How does a small helical protein grip a surface that mixes nonpolar side chains with polar rings and exposed backbone? That is the problem posed by this site on the bacterial protein ArsC, where helices and loops meet and any polar group that loses its water needs a new partner.

The target sequence is: MTKRQVLFLCTGNSCRSQLAEAIVNARLGDRWQAVSAGTVPAGYVHPLAMAALAEIGIHHAGRSKLADEFRDVAFDVVVTVCDAAAEECPLWLGLGRRVHHSFPDPARTGDMADFRAVRDAIAREIPLLLEQMTA

The starting minibinder, 72 residues long, is: SEDARLRARFEADLKPYLDEAERLVGKEMADIHKDDFWRDFRNQIRKGVSYEDEVKHMESILRVFLDAVRNQ

Predicted complex (target, then binder):
Amino acid sequence: MTKRQVLFLCTGNSCRSQLAEAIVNARLGDRWQAVSAGTVPAGYVHPLAMAALAEIGIHHAGRSKLADEFRDVAFDVVVTVCDAAAEECPLWLGLGRRVHHSFPDPARTGDMADFRAVRDAIAREIPLLLEQMTA
Amino acid sequence: SEDARLRARFEADLKPYLDEAERLVGKEMADIHKDDFWRDFRNQIRKGVSYEDEVKHMESILRVFLDAVRNQ
Repeated sequence: MTKRQVLFLCTGNSCRSQLAEAIVNARLGDRWQAVSAGTVPAGYVHPLAMAALAEIGIHHAGRSKLADEFRDVAFDVVVTVCDAAAEECPLWLGLGRRVHHSFPDPARTGDMADFRAVRDAIAREIPLLLEQMTA
Repeated sequence: SEDARLRARFEADLKPYLDEAERLVGKEMADIHKDDFWRDFRNQIRKGVSYEDEVKHMESILRVFLDAVRNQ
């Protein structure tokens, strides 16, 4: 059984797209392979994003990286998780099944509660989105 | 270099937290996280946050991280 491939795209690839990648791989890894990328990568994964994942038992070894690394990958779905990424998404990426599903930027405040809220929203909403995209 | 000297100070001052992270998640994973903690720390210093203030902030972040890992 071949796993479907999803890319989560955000600007910095340090928070929201990393949370989505980690959650999908940990909880839907039998059917999905997730990666994430940024249009202007921050160069690191935010410490509070790592803490938020650890709180729910997910140990993520993510890396902040350019979407260009996946130029040769034919993704089944590309999800833009911030509004800027929807505008910045390269045309060569995800021509078939591109979908926008934005979440608030938790790094704006640096408050752990905001990281938890976005983590929980991603964990609730992204699996439903992916199920709809494959139905 | 100044970044190398700053990183060495960062690692020395946060050593108890970084060592505990290594004990809990293993060396390979802890090294990955340490690079991310360091780069976030450096970004704050470059924005003008004082070393003492950012070390205290990073201690609080590391406590949250370690508590999360321990409670699995």

All structures and outcomes here are computed, so experiments might tell a different story.

At the start, the binder's second helix offers Met29, His33, Asp36, Phe37, Arg39 and Asp40 to the target, mostly between its Gly43 and Met50. The third helix adds Ile61, Val64, Phe65, Ala68 and Val69, followed by Gln72 at the tail. Each round makes one change to the binder and ranks it against the incumbent, the best design so far.

What follows from p.Phe37Leu, which trades a ring for a branched chain in the second helix?

Prediction: Binding is expected to diminish. Phe37 rests against target Pro47 and Met50, whereas the leucine variant cannot be placed reliably. Proline and methionine both pair well with aromatic faces, so being nonpolar may not be enough here.

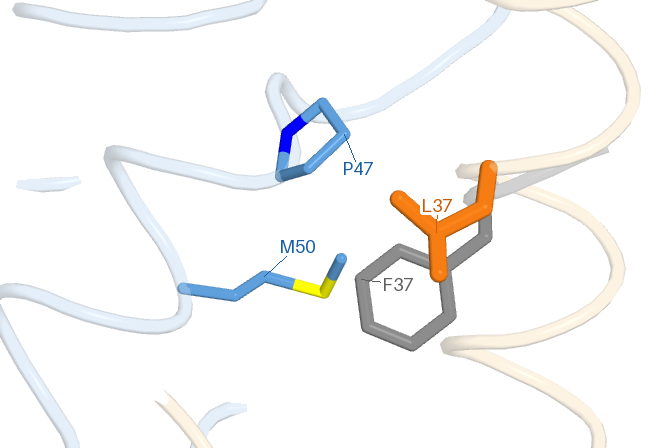
The p.Phe37Leu variant is overlaid on the earlier pose, with the old side chain gray, the new one orange, and target Pro47 and Met50 blue. Throughout, dashed lines are the polar contacts of just the one model drawn; the discussion ignores those that don't recur across predictions.

And if the same position takes a charge, with p.Phe37Asp?

Prediction: This scores below the incumbent. No trustworthy arrangement replaces the ring's contacts with target Pro47 and Met50. Neither side chain can compensate a carboxylate for lost water, which may explain the result.

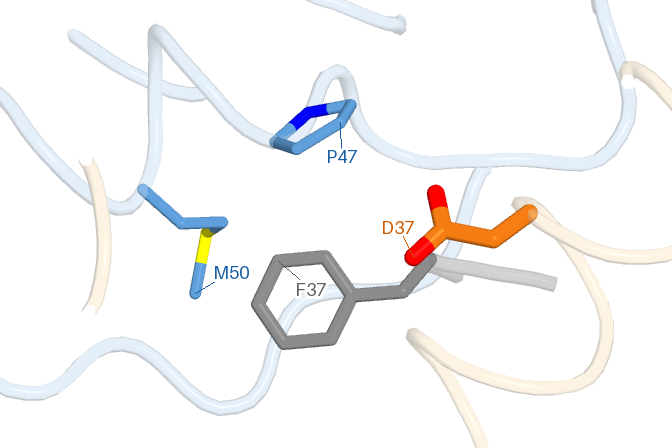
The change p.Phe37Asp appears beside target Pro47 and Met50.

How does the third helix respond to p.Ala68Asn?

Prediction: The change is predicted to be harmful. Alanine's methyl group lies against target Ala54 and Glu55, and a larger side chain plausibly lacks room, though the variant's position is too uncertain to show this.

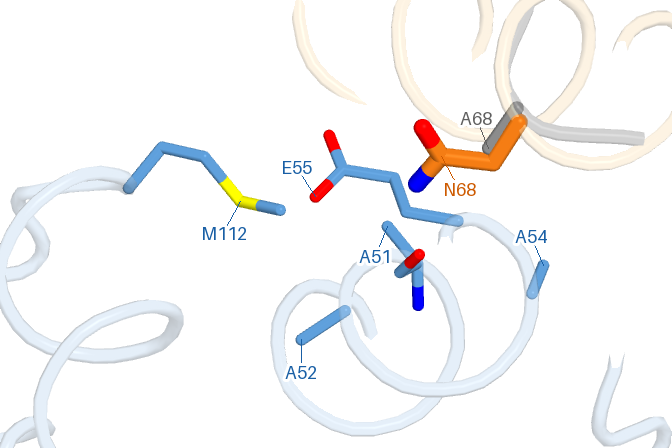
Superimposed on the earlier pose, p.Ala68Asn is shown near target Ala51, Ala54 and Glu55.

What about the same amide one residue along, p.Val69Asn?

Prediction: Modelled binding is reduced. Valine touches the ring of target His59, while the asparagine variant has no dependable docking. The two side chains are similar in size, so lost nonpolar surface is a reasonable suspect.

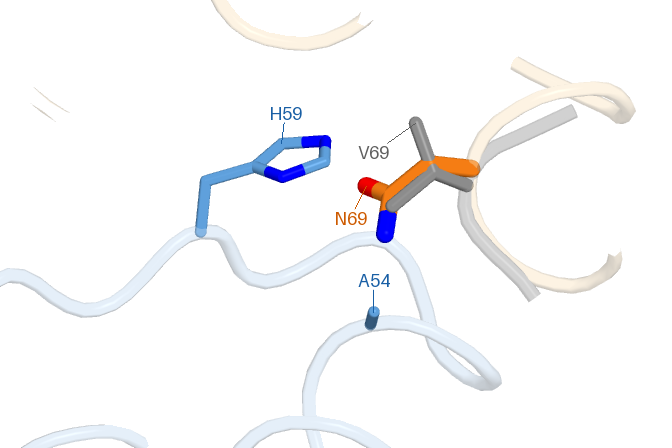
Target Ala54 and His59 accompany p.Val69Asn, laid over the earlier pose.

What does a long, positive side chain do in the third helix, as in p.Ile61Arg?

Prediction: It is predicted to diminish binding. Ile61 meets target Leu48, hydrocarbon against hydrocarbon. Where the arginine variant sits is unresolved, but its charge probably suits that neighbour poorly.

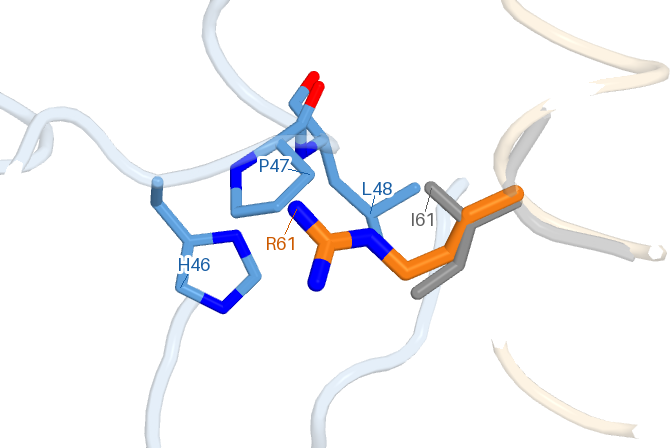
An overlay on the earlier pose shows p.Ile61Arg with target His46, Pro47 and Leu48.

Back in the second helix, what comes of removing a charge with p.Asp36Thr?

Prediction: The variant scores below the starting design, which is still the incumbent. Asp36 contacts target Tyr44, Val45 and Met50 and hydrogen-bonds to the Val45 backbone. Threonine may be unable to reproduce that bond, although no convincing placement is available to check.

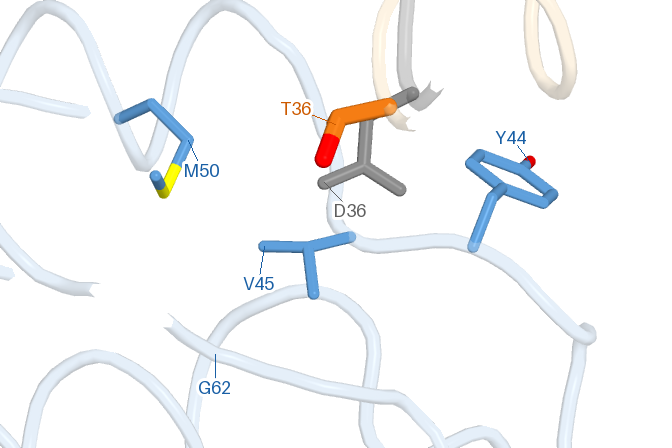
Target Tyr44, Val45, Met50 and Gly62 are drawn around p.Asp36Thr.

One helical turn away, how does p.Asp40Tyr fare?

Prediction: It is predicted to boost binding greatly, and the variant becomes the incumbent. Aspartate touches target Tyr44 and Pro47, with a hydrogen bond to the former. Tyrosine gives up that bond but keeps both neighbours and reaches target His46 too. Elsewhere, binder Asn43 meets target Tyr44 and binder Ile61 meets target Pro47, while binder Asp36 leaves target Met50 and binder Arg39 loses its bond to the target's Gly43 backbone. A broad ring among three target rings appears to outweigh those losses.

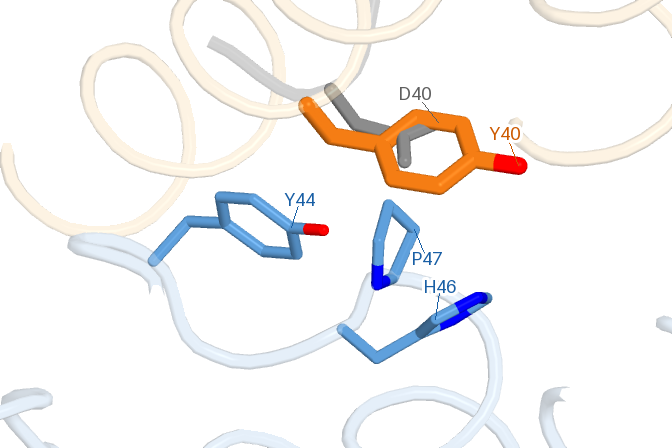
The change p.Asp40Tyr is seen with target Tyr44, His46 and Pro47.

What difference does one hydroxyl make in the third helix, through p.Phe65Tyr?

Prediction: The modelled interface improves, and the new incumbent carries both tyrosines. Phe65 contacts target Met50 and Ala51, but Tyr65 keeps only Ala51, and binder Arg39 parts from target Tyr44. The benefit may arise along a target loop, where His59 gains binder Met29, Ala61 gains binder Ile32, and the His60 backbone hydrogen-bonds to binder His33. Perhaps the hydroxyl alters how the whole binder sits.

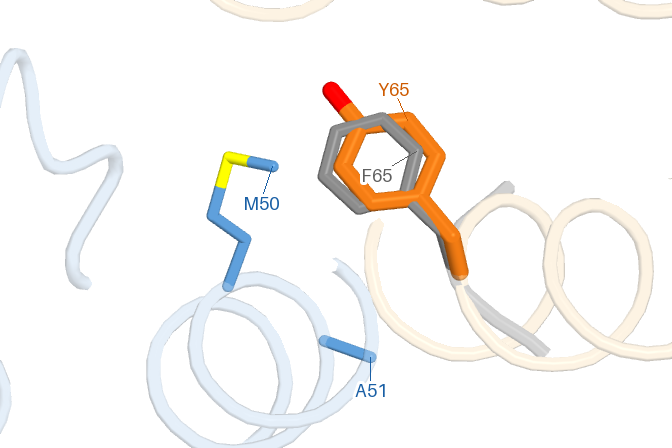
Target Met50 and Ala51 are shown with p.Phe65Tyr.

Suppose position 68 takes a larger hydrocarbon, p.Ala68Ile: what then?

Prediction: Computed binding is sharply reduced. Isoleucine retains the alanine's current partners, target Ala51, Ala54 and Glu55, and adds Met112. Binder Gln72 meanwhile shifts its packing from target Gly57 to Ala54 and Glu55. The added contacts do not explain the drop, but together with asparagine this suggests that the helices need a small residue between them.

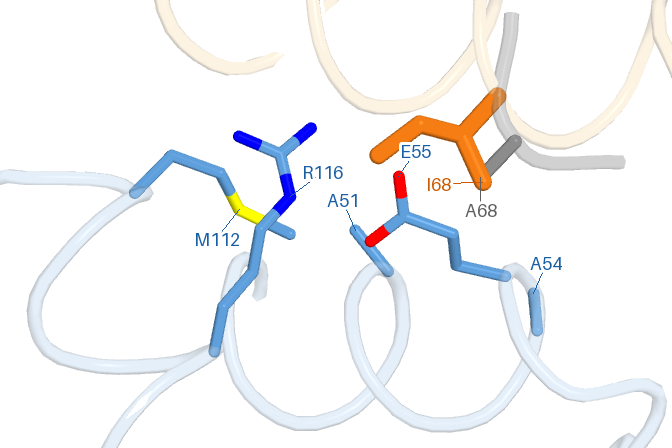
The change p.Ala68Ile is drawn among target Ala51, Ala54, Glu55 and Met112.

What does an extra carbon do a turn earlier, with p.Val64Leu?

Prediction: Expected binding is essentially unchanged, and the incumbent keeps valine. Valine touches target Leu48 and Met112, leucine only Met112. This position seems to allow some latitude in nonpolar shape.

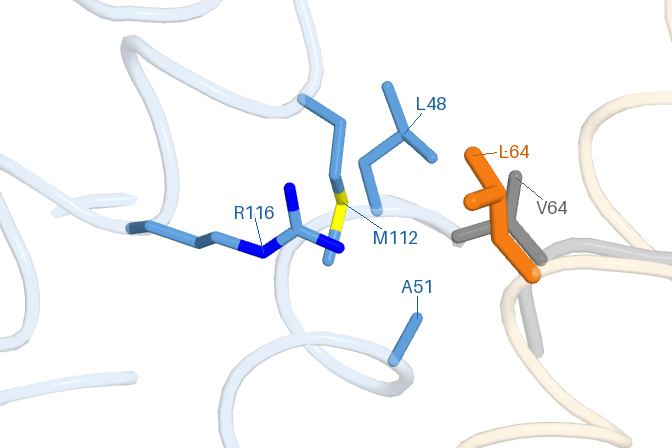
Target Leu48, Ala51, Met112 and Arg116 frame p.Val64Leu.

What happens when position 40 keeps a hydroxyl but has no ring, as in p.Tyr40Ser?

Prediction: The variant scores far below the incumbent. Serine still touches target Tyr44 and Pro47 but misses His46, just as aspartate does. Both comparisons point to the reach and breadth of the ring as tyrosine's likely contribution.

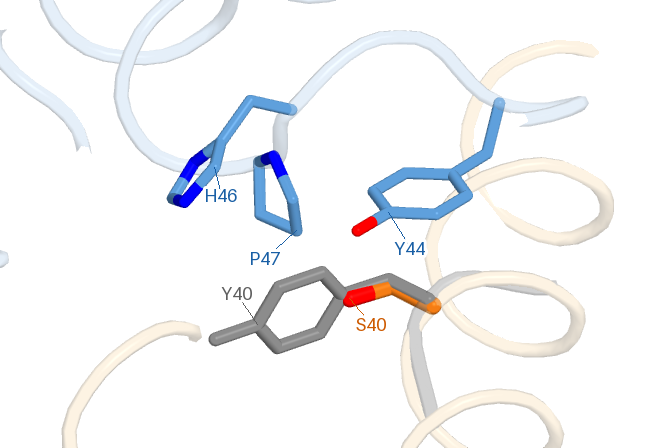
The change p.Tyr40Ser appears with target Tyr44, His46 and Pro47.

Earlier in the second helix, how does p.Met29His compare?

Prediction: The modelled interface deteriorates. Methionine spans target His59 and Ala61, whereas histidine only grazes Ala61. Binder Ile32 also loses target Ala61, and binder His33 its bond to the target's His60 backbone, although binder Tyr65 picks up target Met50. A rigid, polar ring probably follows this loop less well than a flexible chain.

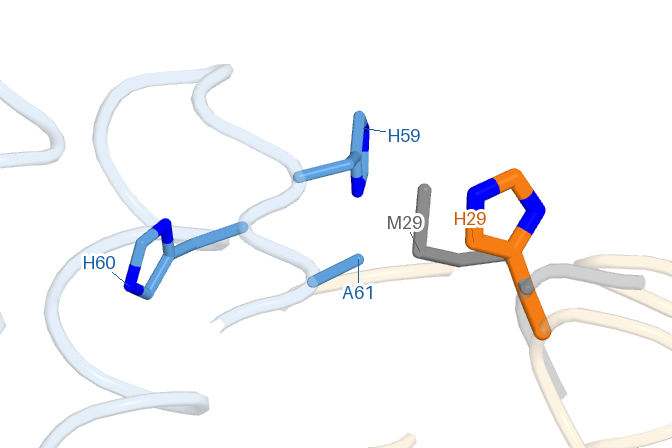
Target His59, His60 and Ala61 are pictured with p.Met29His.

How about a flexible, charged chain there, p.Met29Arg?

Prediction: This is predicted to be very harmful. Arginine holds on to target His59 but loses Ala61. Length alone seems insufficient, and bringing a charge into methionine's place may carry a further cost.

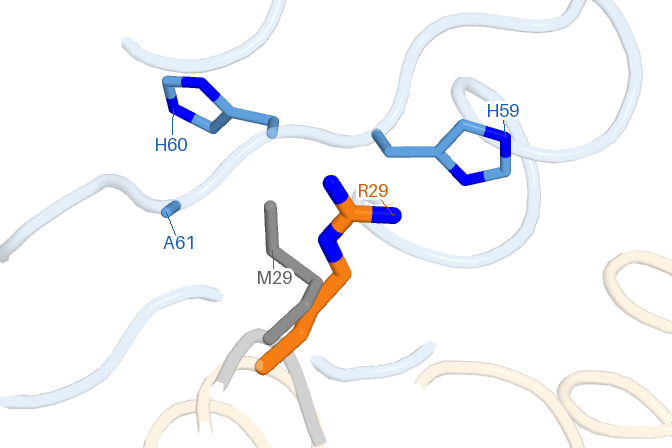
The change p.Met29Arg is shown by target His59, His60 and Ala61.

And a short, neutral one, p.Met29Thr?

Prediction: It scores below the incumbent, so methionine stays. Threonine makes no lasting contact with the target, and a new contact between binder Tyr65 and target Met50 apparently does not compensate. All three replacements fail to bridge target His59 and Ala61, suggesting that this bridge is what matters.

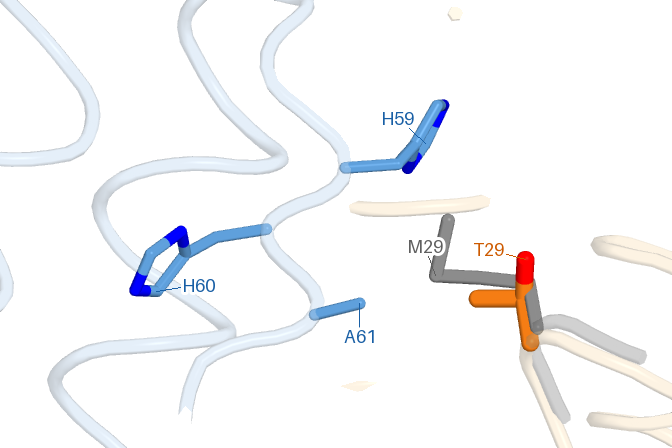
Target His59, His60 and Ala61 appear alongside p.Met29Thr.

What is the effect of moving a branch point in the third helix, with p.Ile61Leu?

Prediction: The change is predicted to be harmless but offers no clear gain, so isoleucine remains. Both isomers lie against target Pro47 and Leu48, and binder Tyr65 gains target Met50 in the variant. Set beside arginine, this suggests that nonpolar character matters more than exact branching.

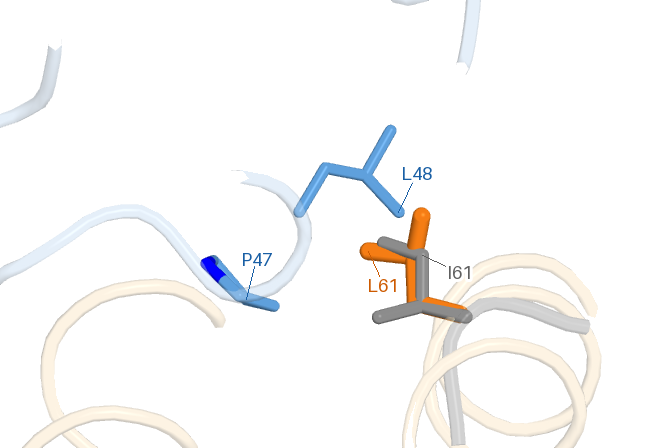
The change p.Ile61Leu is drawn with target Pro47 and Leu48.

Where does p.Tyr65Val, a compact hydrocarbon in the same helix, leave the design?

Prediction: Modelled binding is reduced. Valine touches target Pro47 instead of Ala51. Binder Arg39 and Gln72 gain target Tyr44 and Ala54 respectively, but binder Met29, Ile32 and His33 lose the very loop contacts that arrive with Tyr65. That supports the idea that this tyrosine acts by positioning other residues.

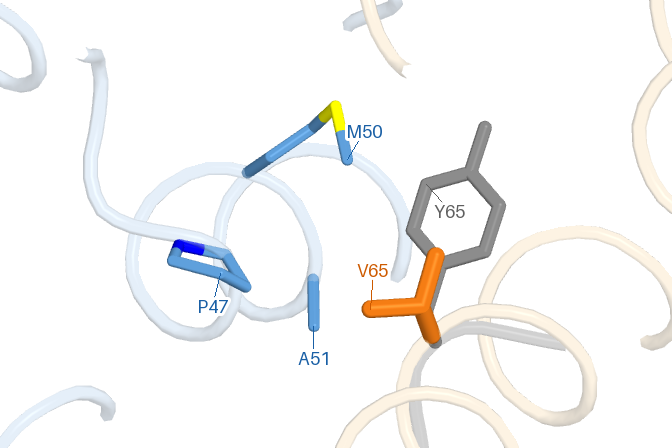
Target Pro47, Met50 and Ala51 are displayed with p.Tyr65Val.

What does another aspartate-to-tyrosine change in the second helix bring, p.Asp36Tyr?

Prediction: The modelled interface deteriorates severely, and the incumbent stands. Tyrosine keeps contact with target Val45, adds Met50, Ala61 and Gly62, and hydrogen-bonds to the Gly62 backbone. However, it forfeits target Tyr44 and the bond to the Val45 backbone. Since threonine also scores lower, aspartate's particular hydrogen bond may be worth more than extra surface.

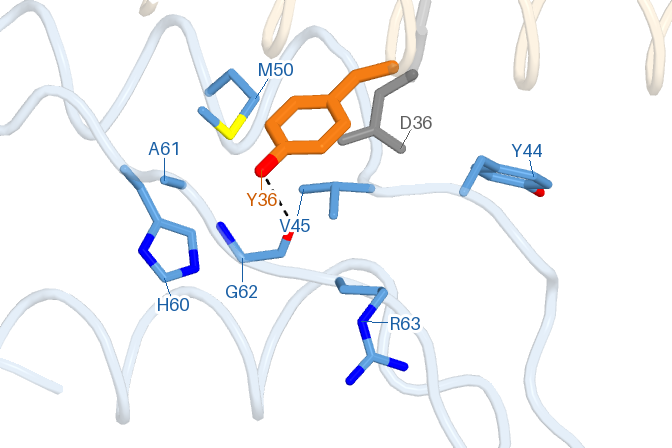
The change p.Asp36Tyr is shown among target Tyr44, Val45, Met50, Ala61 and Gly62.

The best design overall is p.Asp40Tyr + p.Phe65Tyr, which scores far above the start and has a confidently modelled interface. Its sequence is: SEDARLRARFEADLKPYLDEAERLVGKEMADIHKDDFWRYFRNQIRKGVSYEDEVKHMESILRVYLDAVRNQ

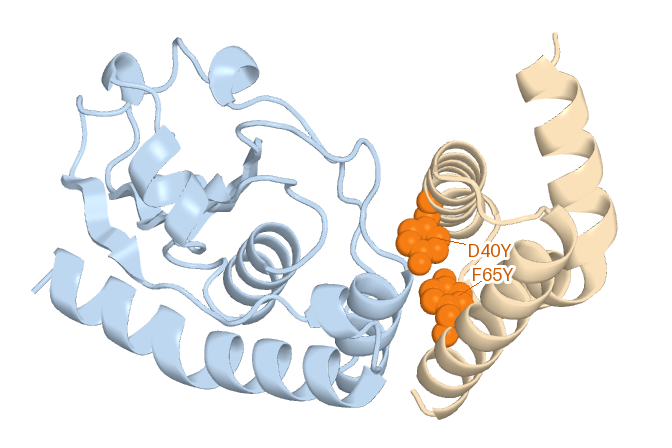
The whole final complex shows the target in pale blue and the binder in pale orange, with the side chains of p.Asp40Tyr + p.Phe65Tyr as orange spheres.

What, then, does this target want? On the binder's second helix, the predictions favor aromatic rings at positions 37 and 40, with phenylalanine against target Pro47 and Met50 and tyrosine across target Tyr44, His46 and Pro47. They also favor aspartate at 36, bonded to the target's Val45 backbone, and methionine at 29, bridging target His59 and Ala61.

On the third helix, they favor isoleucine or leucine at 61, valine or leucine at 64, tyrosine at 65, a small alanine at 68 and a nonpolar valine at 69. They argue against arginine at 29 or 61, histidine or threonine at 29, asparagine at 69, extra bulk at 68, and removing the rings at 37, 40 or 65. Nor do they reward contact for its own sake: at binder positions 36 and 68, larger side chains touch more of the target yet are predicted to bind far less well.